Client: A tyrosine sits on a strand of my target, a GTP cyclohydrolase from Lactobacillaceae, with leucines nearby. I want to understand how a nanobody fits that site.

The target sequence is: MFESNHARYASYGTVAALPGEMIDAVWQIIDDDLQGLFPLANLLTFKLHNNQGQTTFEYVQTDDDQEVTLRAGFDTQFGYTPELPATVLAYDDGDSQIILLPSETAEH

The starting nanobody is: QVQLVESGGGLVQAGGSLRLSCAASGSIINPLKMGWYRQAPGKQRELVAAIFMGGRIKYADSVKGRFTLSRDNAKNTVYLQMNSLKPEDTAVYYCNVILAGEYWGQGTQVTVSS

The predicted pose of the binder on its target:
């Protein structure tokens, strides 16, 4: 899952909501920090947190009952603003990979 | 919360057909994935068929040409038409939907007798 030699995209909503360097940071966390630690699911959840004015990405993994089984924080030097999305998703369908916002794949 | 309800399973003779339905209880918009998995006793759950965001459909090699996945967006329902059923198709079939999270149905038993 999430092999870096597959096509990678960012959704229109993601491009509008995140600076490009933050989008790149999500891919770098996947490639450099998450790969090789444990098997990755097809859908990855990252929460963005205000860490004393800087952005921390929190990877959150859940089981089939929606219970959190793992949290991993990745501090950055990127400034945090309240306009940043609270959550971004990464999805791998087996052929291509996309970062998108939860609102772009909605539930009620 | 999205809840998924499967129906259409049952007992059928080899060579027969079944149509599975999966109805979502809530509204869903632009799902990343809608599809079917199956799990036979003592085996891992495996993909049977899925439709992805953008409309691409993928089938397991073992079911290509026999199974057809279709979707009714207005009713938030996905169907699996299973033709030319074989004993090795015997399994619990689970509806699966991926949105901002992953959702599973309770499963419906399909049993194919020889």
């Amino acid at each position: 899952m999430f092999e870096s030699n597959h096509a990678r995209y960012a959704s229109y909503g993601t491009v509008a909501a995140l600076p490009g360097e933050m989008i790149d940071a999500v891919w770098q966390i996947i490639d450099d920090d998450l790969q090789g630690l444990f098997p990755l699911a097809n859908l990855l959840t990252f929460k963005l947190h205000n860490n004393q004015g800087q952005t921390t990405f929190e990877y959150v993994q859940t089981d089939d009952d929606q219970e959190v089984t793992l949290r991993a924080g990745f501090d950055t030097q990127f400034g945090y603003t309240p306009e940043l999305p609270a959550t971004v998703l990464a999805y791998d369908d087996g052929d291509s990979q996309i970062i998108l916002l939860p609102s772009e794949t909605a539930e009620h | 919360q999205v809840q998924l309800v499967e129906s259409g399973g049952g007992l059928v003779q080899a060579g027969g057909s079944l149509r599975l339905s999966c109805a979502a209880s809530g509204s869903i918009i632009n799902p990343l994935k809608m599809g079917w998995y199956r799990q036979a006793p003592g085996k891992q759950r495996e993909l049977v068929a899925a439709i992805f965001m953008g409309g691409r459909i993928k089938y397991a090699d073992s079911v290509k040409g026999r199974f057809t996945l279709s979707r009714d967006n207005a009713k938030n329902t996905v169907y699996l038409q299973m033709n030319s059923l074989k004993p090795e198709d015997t399994a619990v079939y689970y509806c699966n939907v991926i949105l901002a999270g992953e959702y599973w149905g309770q499963g419906t038993q399909v049993t194919v007798s020889s």

Consultant: Every structure and effect I describe is a structural model's prediction, plausible but unverified by experiment. Numbering is sequential along each chain, not an antibody scheme. The tyrosine is target Y91, and the binder's L32, F52 and I98, one from each CDR, lie against it. CDR1 also runs along the target's tail, T105 to H108. Each mutant is built on and compared with the incumbent, the best design so far.

Client: How would I29S/R56I change the interaction with the target?

Consultant: It is predicted to weaken it greatly. In the starting design, I29 in CDR1 makes a backbone hydrogen bond with target A106, and R56 in CDR2 forms salt bridges with target D93 and D95. Isoleucine cannot pair with those acids, but either change could be responsible, and the mutant has no reliable pose to inspect.

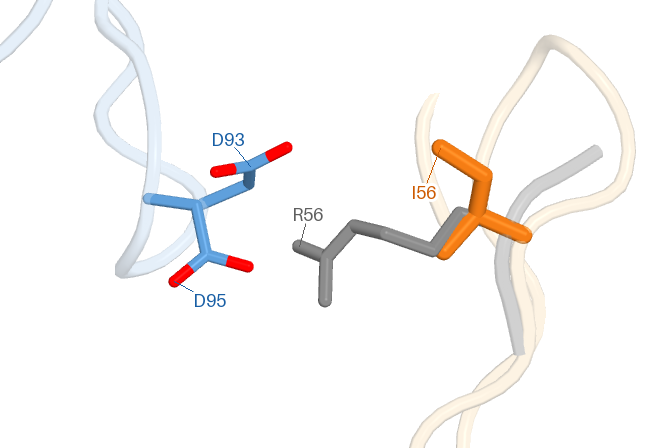
R56I near target D93 and D95, overlaid on the earlier pose, with the old side chain gray, the new one orange and target residues blue. The close-ups each come from a single predicted structure, whose polar contacts are dashed; the description keeps to bonds found in a majority of the models.

Client: Is this binder improved by P31S?

Consultant: It appears not; predicted binding worsens. P31 in CDR1 only grazes target T105, yet with serine the docking becomes uncertain. So small a contact hardly explains that. Perhaps proline's ring holds the loop in shape.

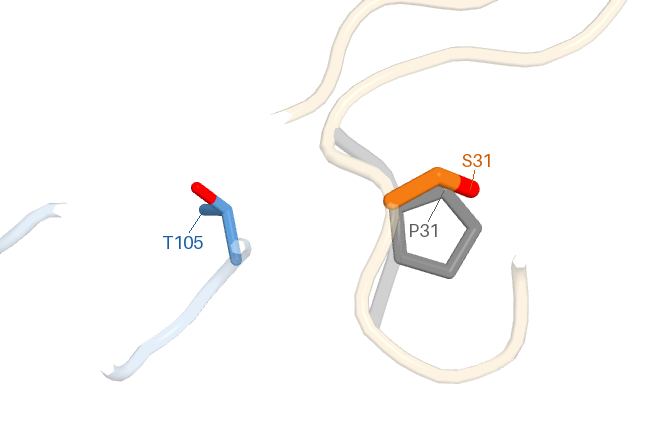
P31S beside target T105.

Client: Does G101S/Y103R give better affinity than the incumbent has?

Consultant: No, far poorer predicted affinity. In CDR3, G101 just brushes target L43, and Y103 has no lasting contact. The mutant finds no dependable pose, and those sparse contacts don't tell us why.

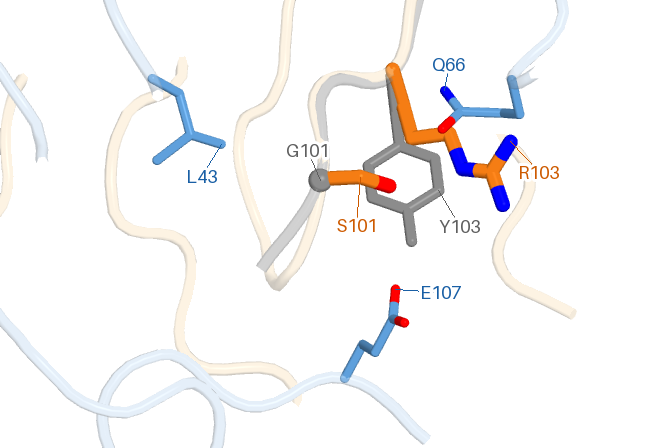
G101S/Y103R overlaid on the earlier pose, with target L43, Q66 and E107.

Client: Should L32G be avoided?

Consultant: Yes, modelled binding drops sharply. The binder's L32 nestles against target Y91, L100 and T105. Glycine removes that whole side chain, and the model can no longer place the binder with confidence. I infer that this leucine is a hydrophobic anchor.

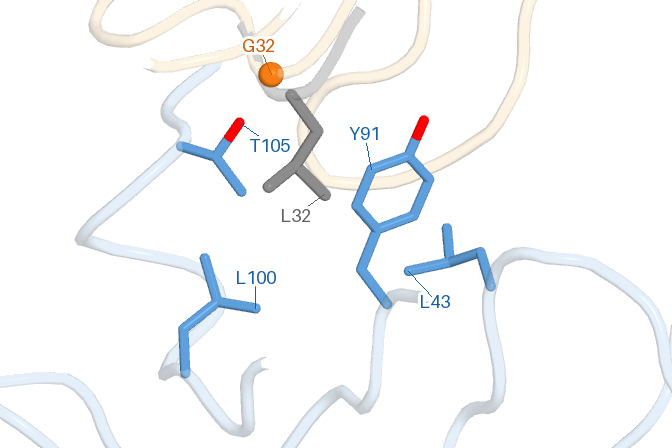
L32G overlaid on the earlier pose, among target L43, Y91, L100 and T105.

Client: Does the I98V mutant represent an improvement in binding?

Consultant: Yes, a predicted improvement, and it becomes the incumbent. I98 in CDR3 rests on target L43 and Y91; valine, one carbon smaller, keeps only Y91. Meanwhile the binder's N30 gains a hydrogen bond to the backbone of target E104. The smaller side chain may let the neighboring loops settle more comfortably.

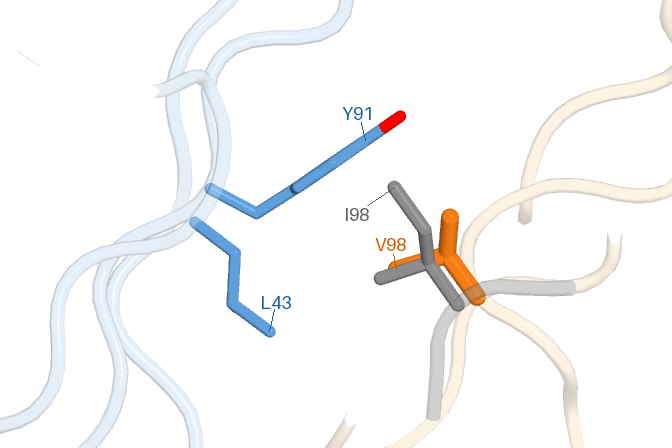
I98V with target L43 and Y91.

Client: How would G101R change the interaction?

Consultant: It is expected to strengthen it, so R101 joins V98 in the incumbent. Where glycine scarcely reaches target L43, arginine lies against target Q66. Its long, polar side chain probably adds useful contact with this loop, and a positive charge suits an acidic target.

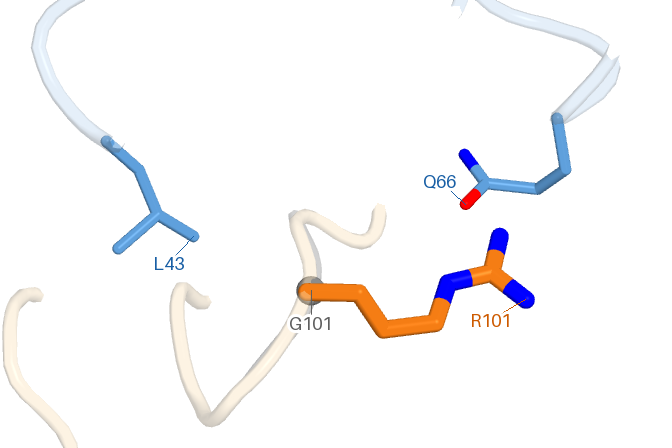
G101R with target L43 and Q66.

Client: Is the binder improved by A100G/Y103P?

Consultant: It appears not; computed binding is much worse, with no settled pose. The binder's A100 touches target P102 and shares a backbone hydrogen bond with target T105, while its Y103 skims target E107. Glycine loosens a backbone and proline constrains it, so either could distort CDR3.

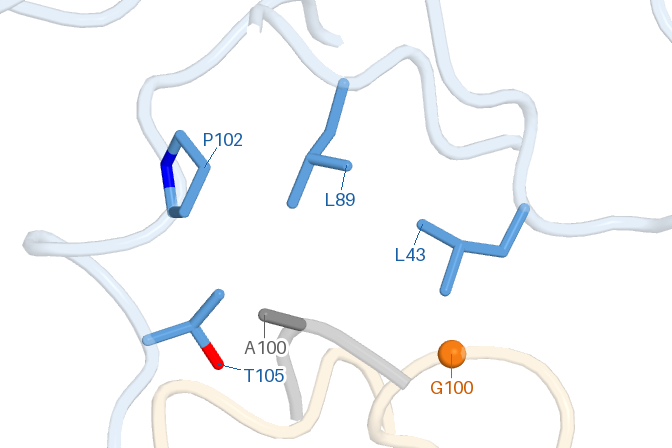
A100G overlaid on the earlier pose, near target L43, L89, P102 and T105.

Client: Does S27G/F52M give better affinity than the incumbent has?

Consultant: No, the predicted affinity is much poorer. S27 in CDR1 leans on target H108 and bonds with it backbone to backbone, and F52 in CDR2 lies against target D93. The mutant's placement is unreliable. A floppier CDR1 or the missing aromatic ring could each account for it.

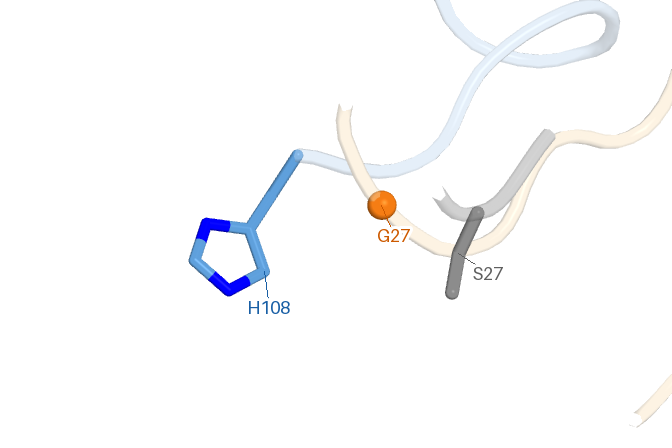
S27G beside target H108.

Client: Should I29S/L99I be avoided?

Consultant: Yes, predicted binding falls steeply. In the incumbent, I29 contacts target H108 besides bonding to A106, and L99 in CDR3 covers target T105 and A106. Serine gives up hydrophobic bulk, and isoleucine branches closer to the backbone than leucine. Either might disturb the hold on the tail, but no trustworthy pose emerges to check.

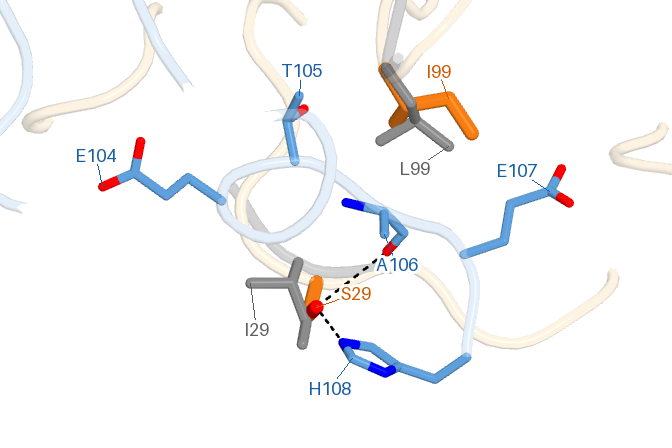
I29S/L99I along target residues E104 to H108.

Client: Does the V98H/R101G mutant represent an improvement?

Consultant: No, a predicted regression. H98 sits against target L43 instead of Y91, and G101 loses arginine's contact with target Q66. The binder's L32 picks up L43, apparently without compensating. Reversing the helpful G101R plausibly costs something, though histidine's share is unknown.

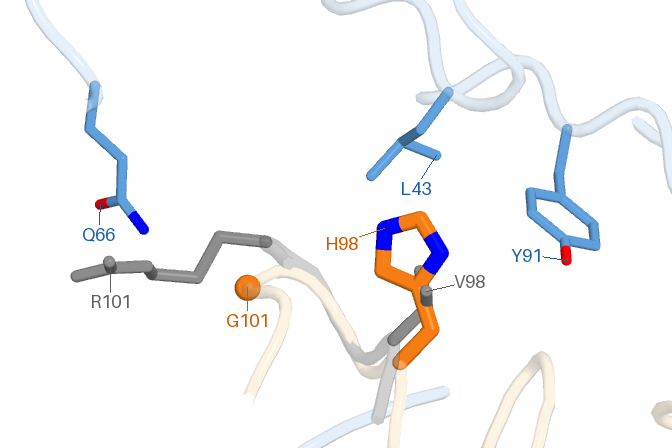
V98H/R101G with target L43, Q66 and Y91.

Client: How would L32Y/R101L change the interaction?

Consultant: The model has it weakening severely, with no convincing pose. Tyrosine may be too large for the space L32 fills among target Y91, L100 and T105. Leucine at 101 also puts an uncharged, greasy group where arginine meets target Q66. The two effects can't be separated.

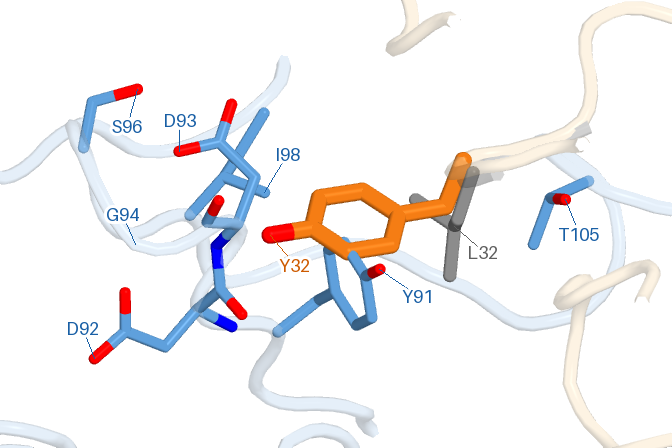
L32Y overlaid on the earlier pose, with target residues including Y91, D93 and T105.

Client: Is the binder improved by I29S/L99G?

Consultant: It appears not; expected binding worsens greatly, and the docking is uncertain. This removes bulk from I29, next to target H108, and the entire L99 side chain from target T105 and A106. All the I29S mutants fare badly, which makes serine suspect, but each carries a second change.

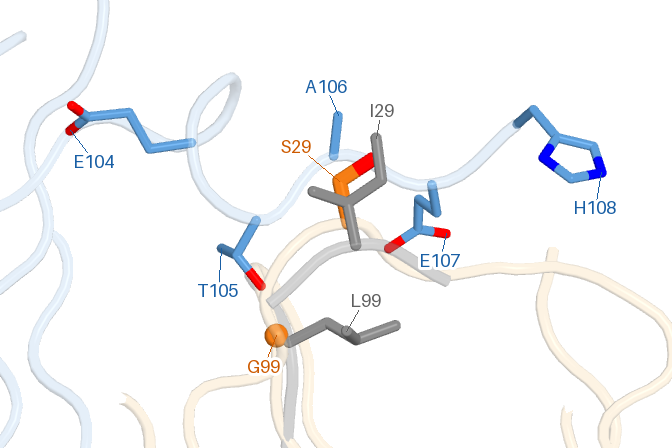
I29S/L99G along target residues E104 to H108.

Client: Does I29F/Y103I give better affinity than the incumbent has?

Consultant: Yes, better predicted affinity, and both changes carry forward. F29 keeps the backbone bond with target A106, but its side chain rests on target E104 rather than H108. I103, like the tyrosine, only skims target E107. The binder's R101 now forms a salt bridge with E107. The ring's packing and that charge pair may both help, though neither change can be credited alone.

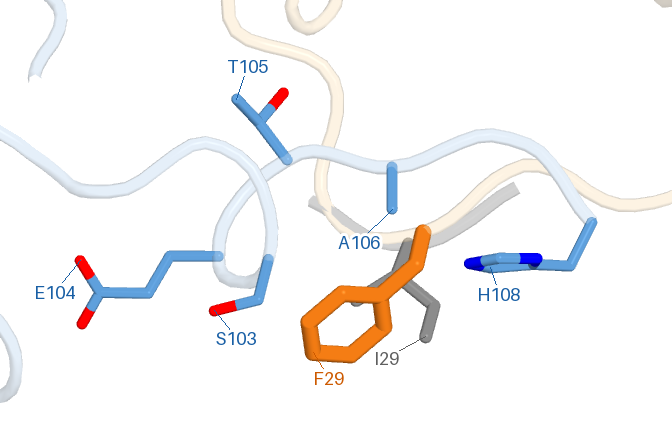
I29F with target S103, E104, T105, A106 and H108.

Client: Should K33Q/E102Q be avoided?

Consultant: No, it boosts predicted binding and becomes the incumbent. Beforehand, K33 in CDR1 hardly touches target Y91, and E102 in CDR3 hardly touches target L43. Now Q33 hydrogen-bonds to target N42 and Y91, while Q102 bonds to N42 and, through its backbone, to target Q66. Neutral amides can both donate and accept hydrogen bonds, which probably suits these partners.

Elsewhere, the binder's L32 gains a backbone bond to Y91, its V98 reaches L43, and framework R45 forms a salt bridge with target D64, although N30 loses its bond to target E104. The gain belongs to the pair.

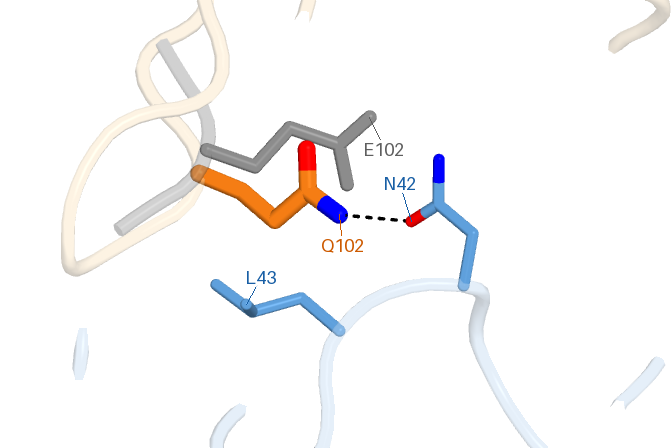
E102Q with target N42 and L43.

Client: Does the Q33L/Q102H mutant represent an improvement?

Consultant: No, a large predicted regression. Leucine's side chain cannot hydrogen-bond, so position 33 loses both bonds and merely grazes target Y91. H102 still bonds to target N42 and touches L43, but the backbone bond to Q66 goes. So do the binder's L32 bond to Y91, V98 contact with L43 and R101 salt bridge with E107. This suggests that the glutamines, one or both, support the wider interface.

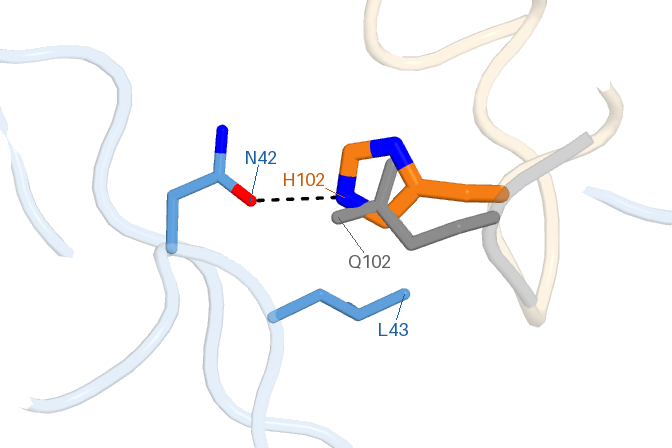
Q102H with target N42 and L43.

Client: How would P31Q change the interaction?

Consultant: It would weaken it substantially, by prediction. P31 still makes only glancing contact with target T105, yet glutamine leaves the binder without a credible pose. Since serine also does harm here, proline's value probably lies in shaping CDR1 next to L32.

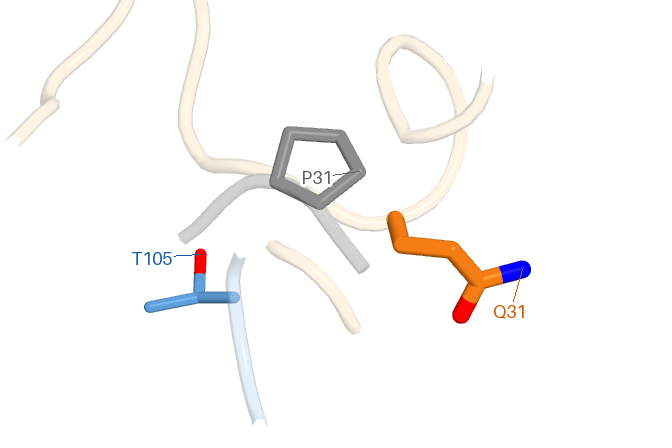
P31Q overlaid on the earlier pose, beside target T105.

Client: Is the binder improved by R101F?

Consultant: It appears not; modelled binding is far worse. Phenylalanine keeps the contact with target Q66 but cannot form arginine's salt bridge with target E107. With only one change made, this is good evidence that bulk is insufficient, and that arginine's charge and flexible reach likely matter.

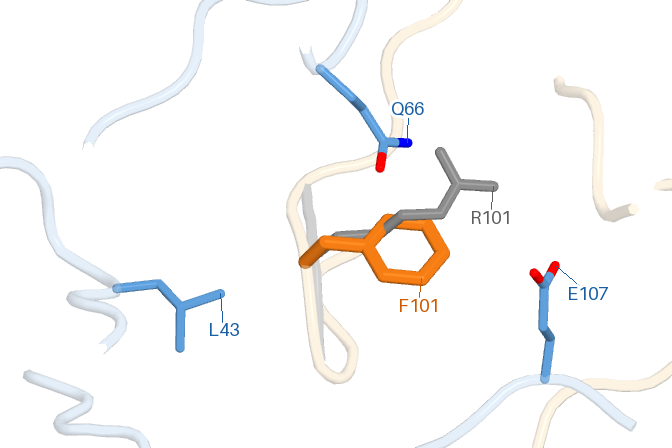
R101F with target L43, Q66 and E107.

Client: Does L32Q/L99M give better affinity than the incumbent has?

Consultant: No, much poorer computed affinity, and the pose is in doubt. Glutamine brings a polar group to where L32 packs against target Y91, L100 and T105. Methionine alters the shape of L99, which now spans target T105, A106 and E107. Either could spoil a close fit.

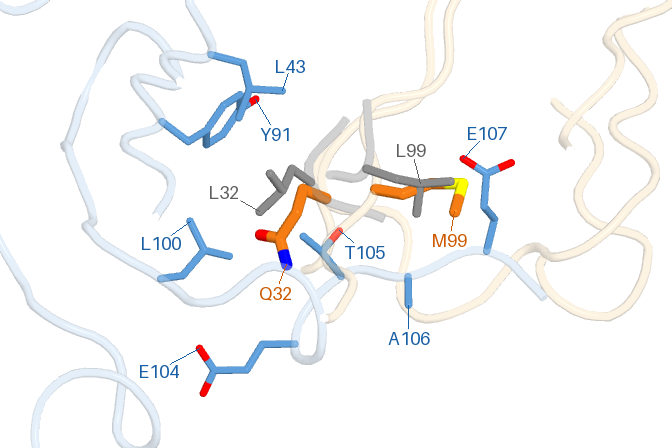
L32Q/L99M with target L43, Y91, L100 and E104 to E107.

Client: Which design comes out best overall?

Consultant: The one carrying I29F/K33Q/I98V/G101R/E102Q/Y103I. It is predicted to bind far better than the starting design, with a confidently modelled interface.

Its sequence is: QVQLVESGGGLVQAGGSLRLSCAASGSIFNPLQMGWYRQAPGKQRELVAAIFMGGRIKYADSVKGRFTLSRDNAKNTVYLQMNSLKPEDTAVYYCNVVLARQIWGQGTQVTVSS

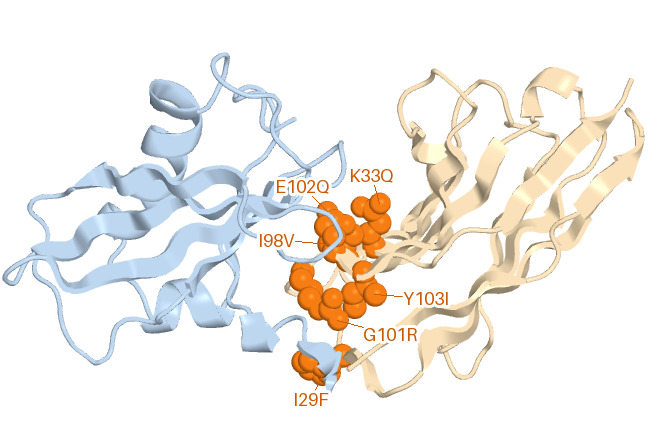
The whole final complex, with the target pale blue, the binder pale orange and side chains that differ from the start as orange spheres.

Client: So what does this target want from a binder?

Consultant: The predictions favor a compact hydrophobic center on target Y91, L43 and L100, supplied by leucine at binder position 32 and valine at 98. Beside it they favor hydrogen-bonding side chains, with glutamines at 33 and 102, tested together, reaching target N42.

The target's tail is held by backbone bonds from binder S27, F29, N30 and A100, and by packing from F29 and L99. The target's acids are met by binder arginines: R101 with E107, R56 with D93, and R45 with D64. Of these, only R101 is tested on its own.

The clearest things to avoid are replacing P31, stripping L32 of its side chain, and trading R101 for a hydrophobic ring. Serine at 29, leucine at 33, tyrosine or glutamine at 32, and changes to L99 also look unfavorable in the predictions, though that evidence comes only from double mutants.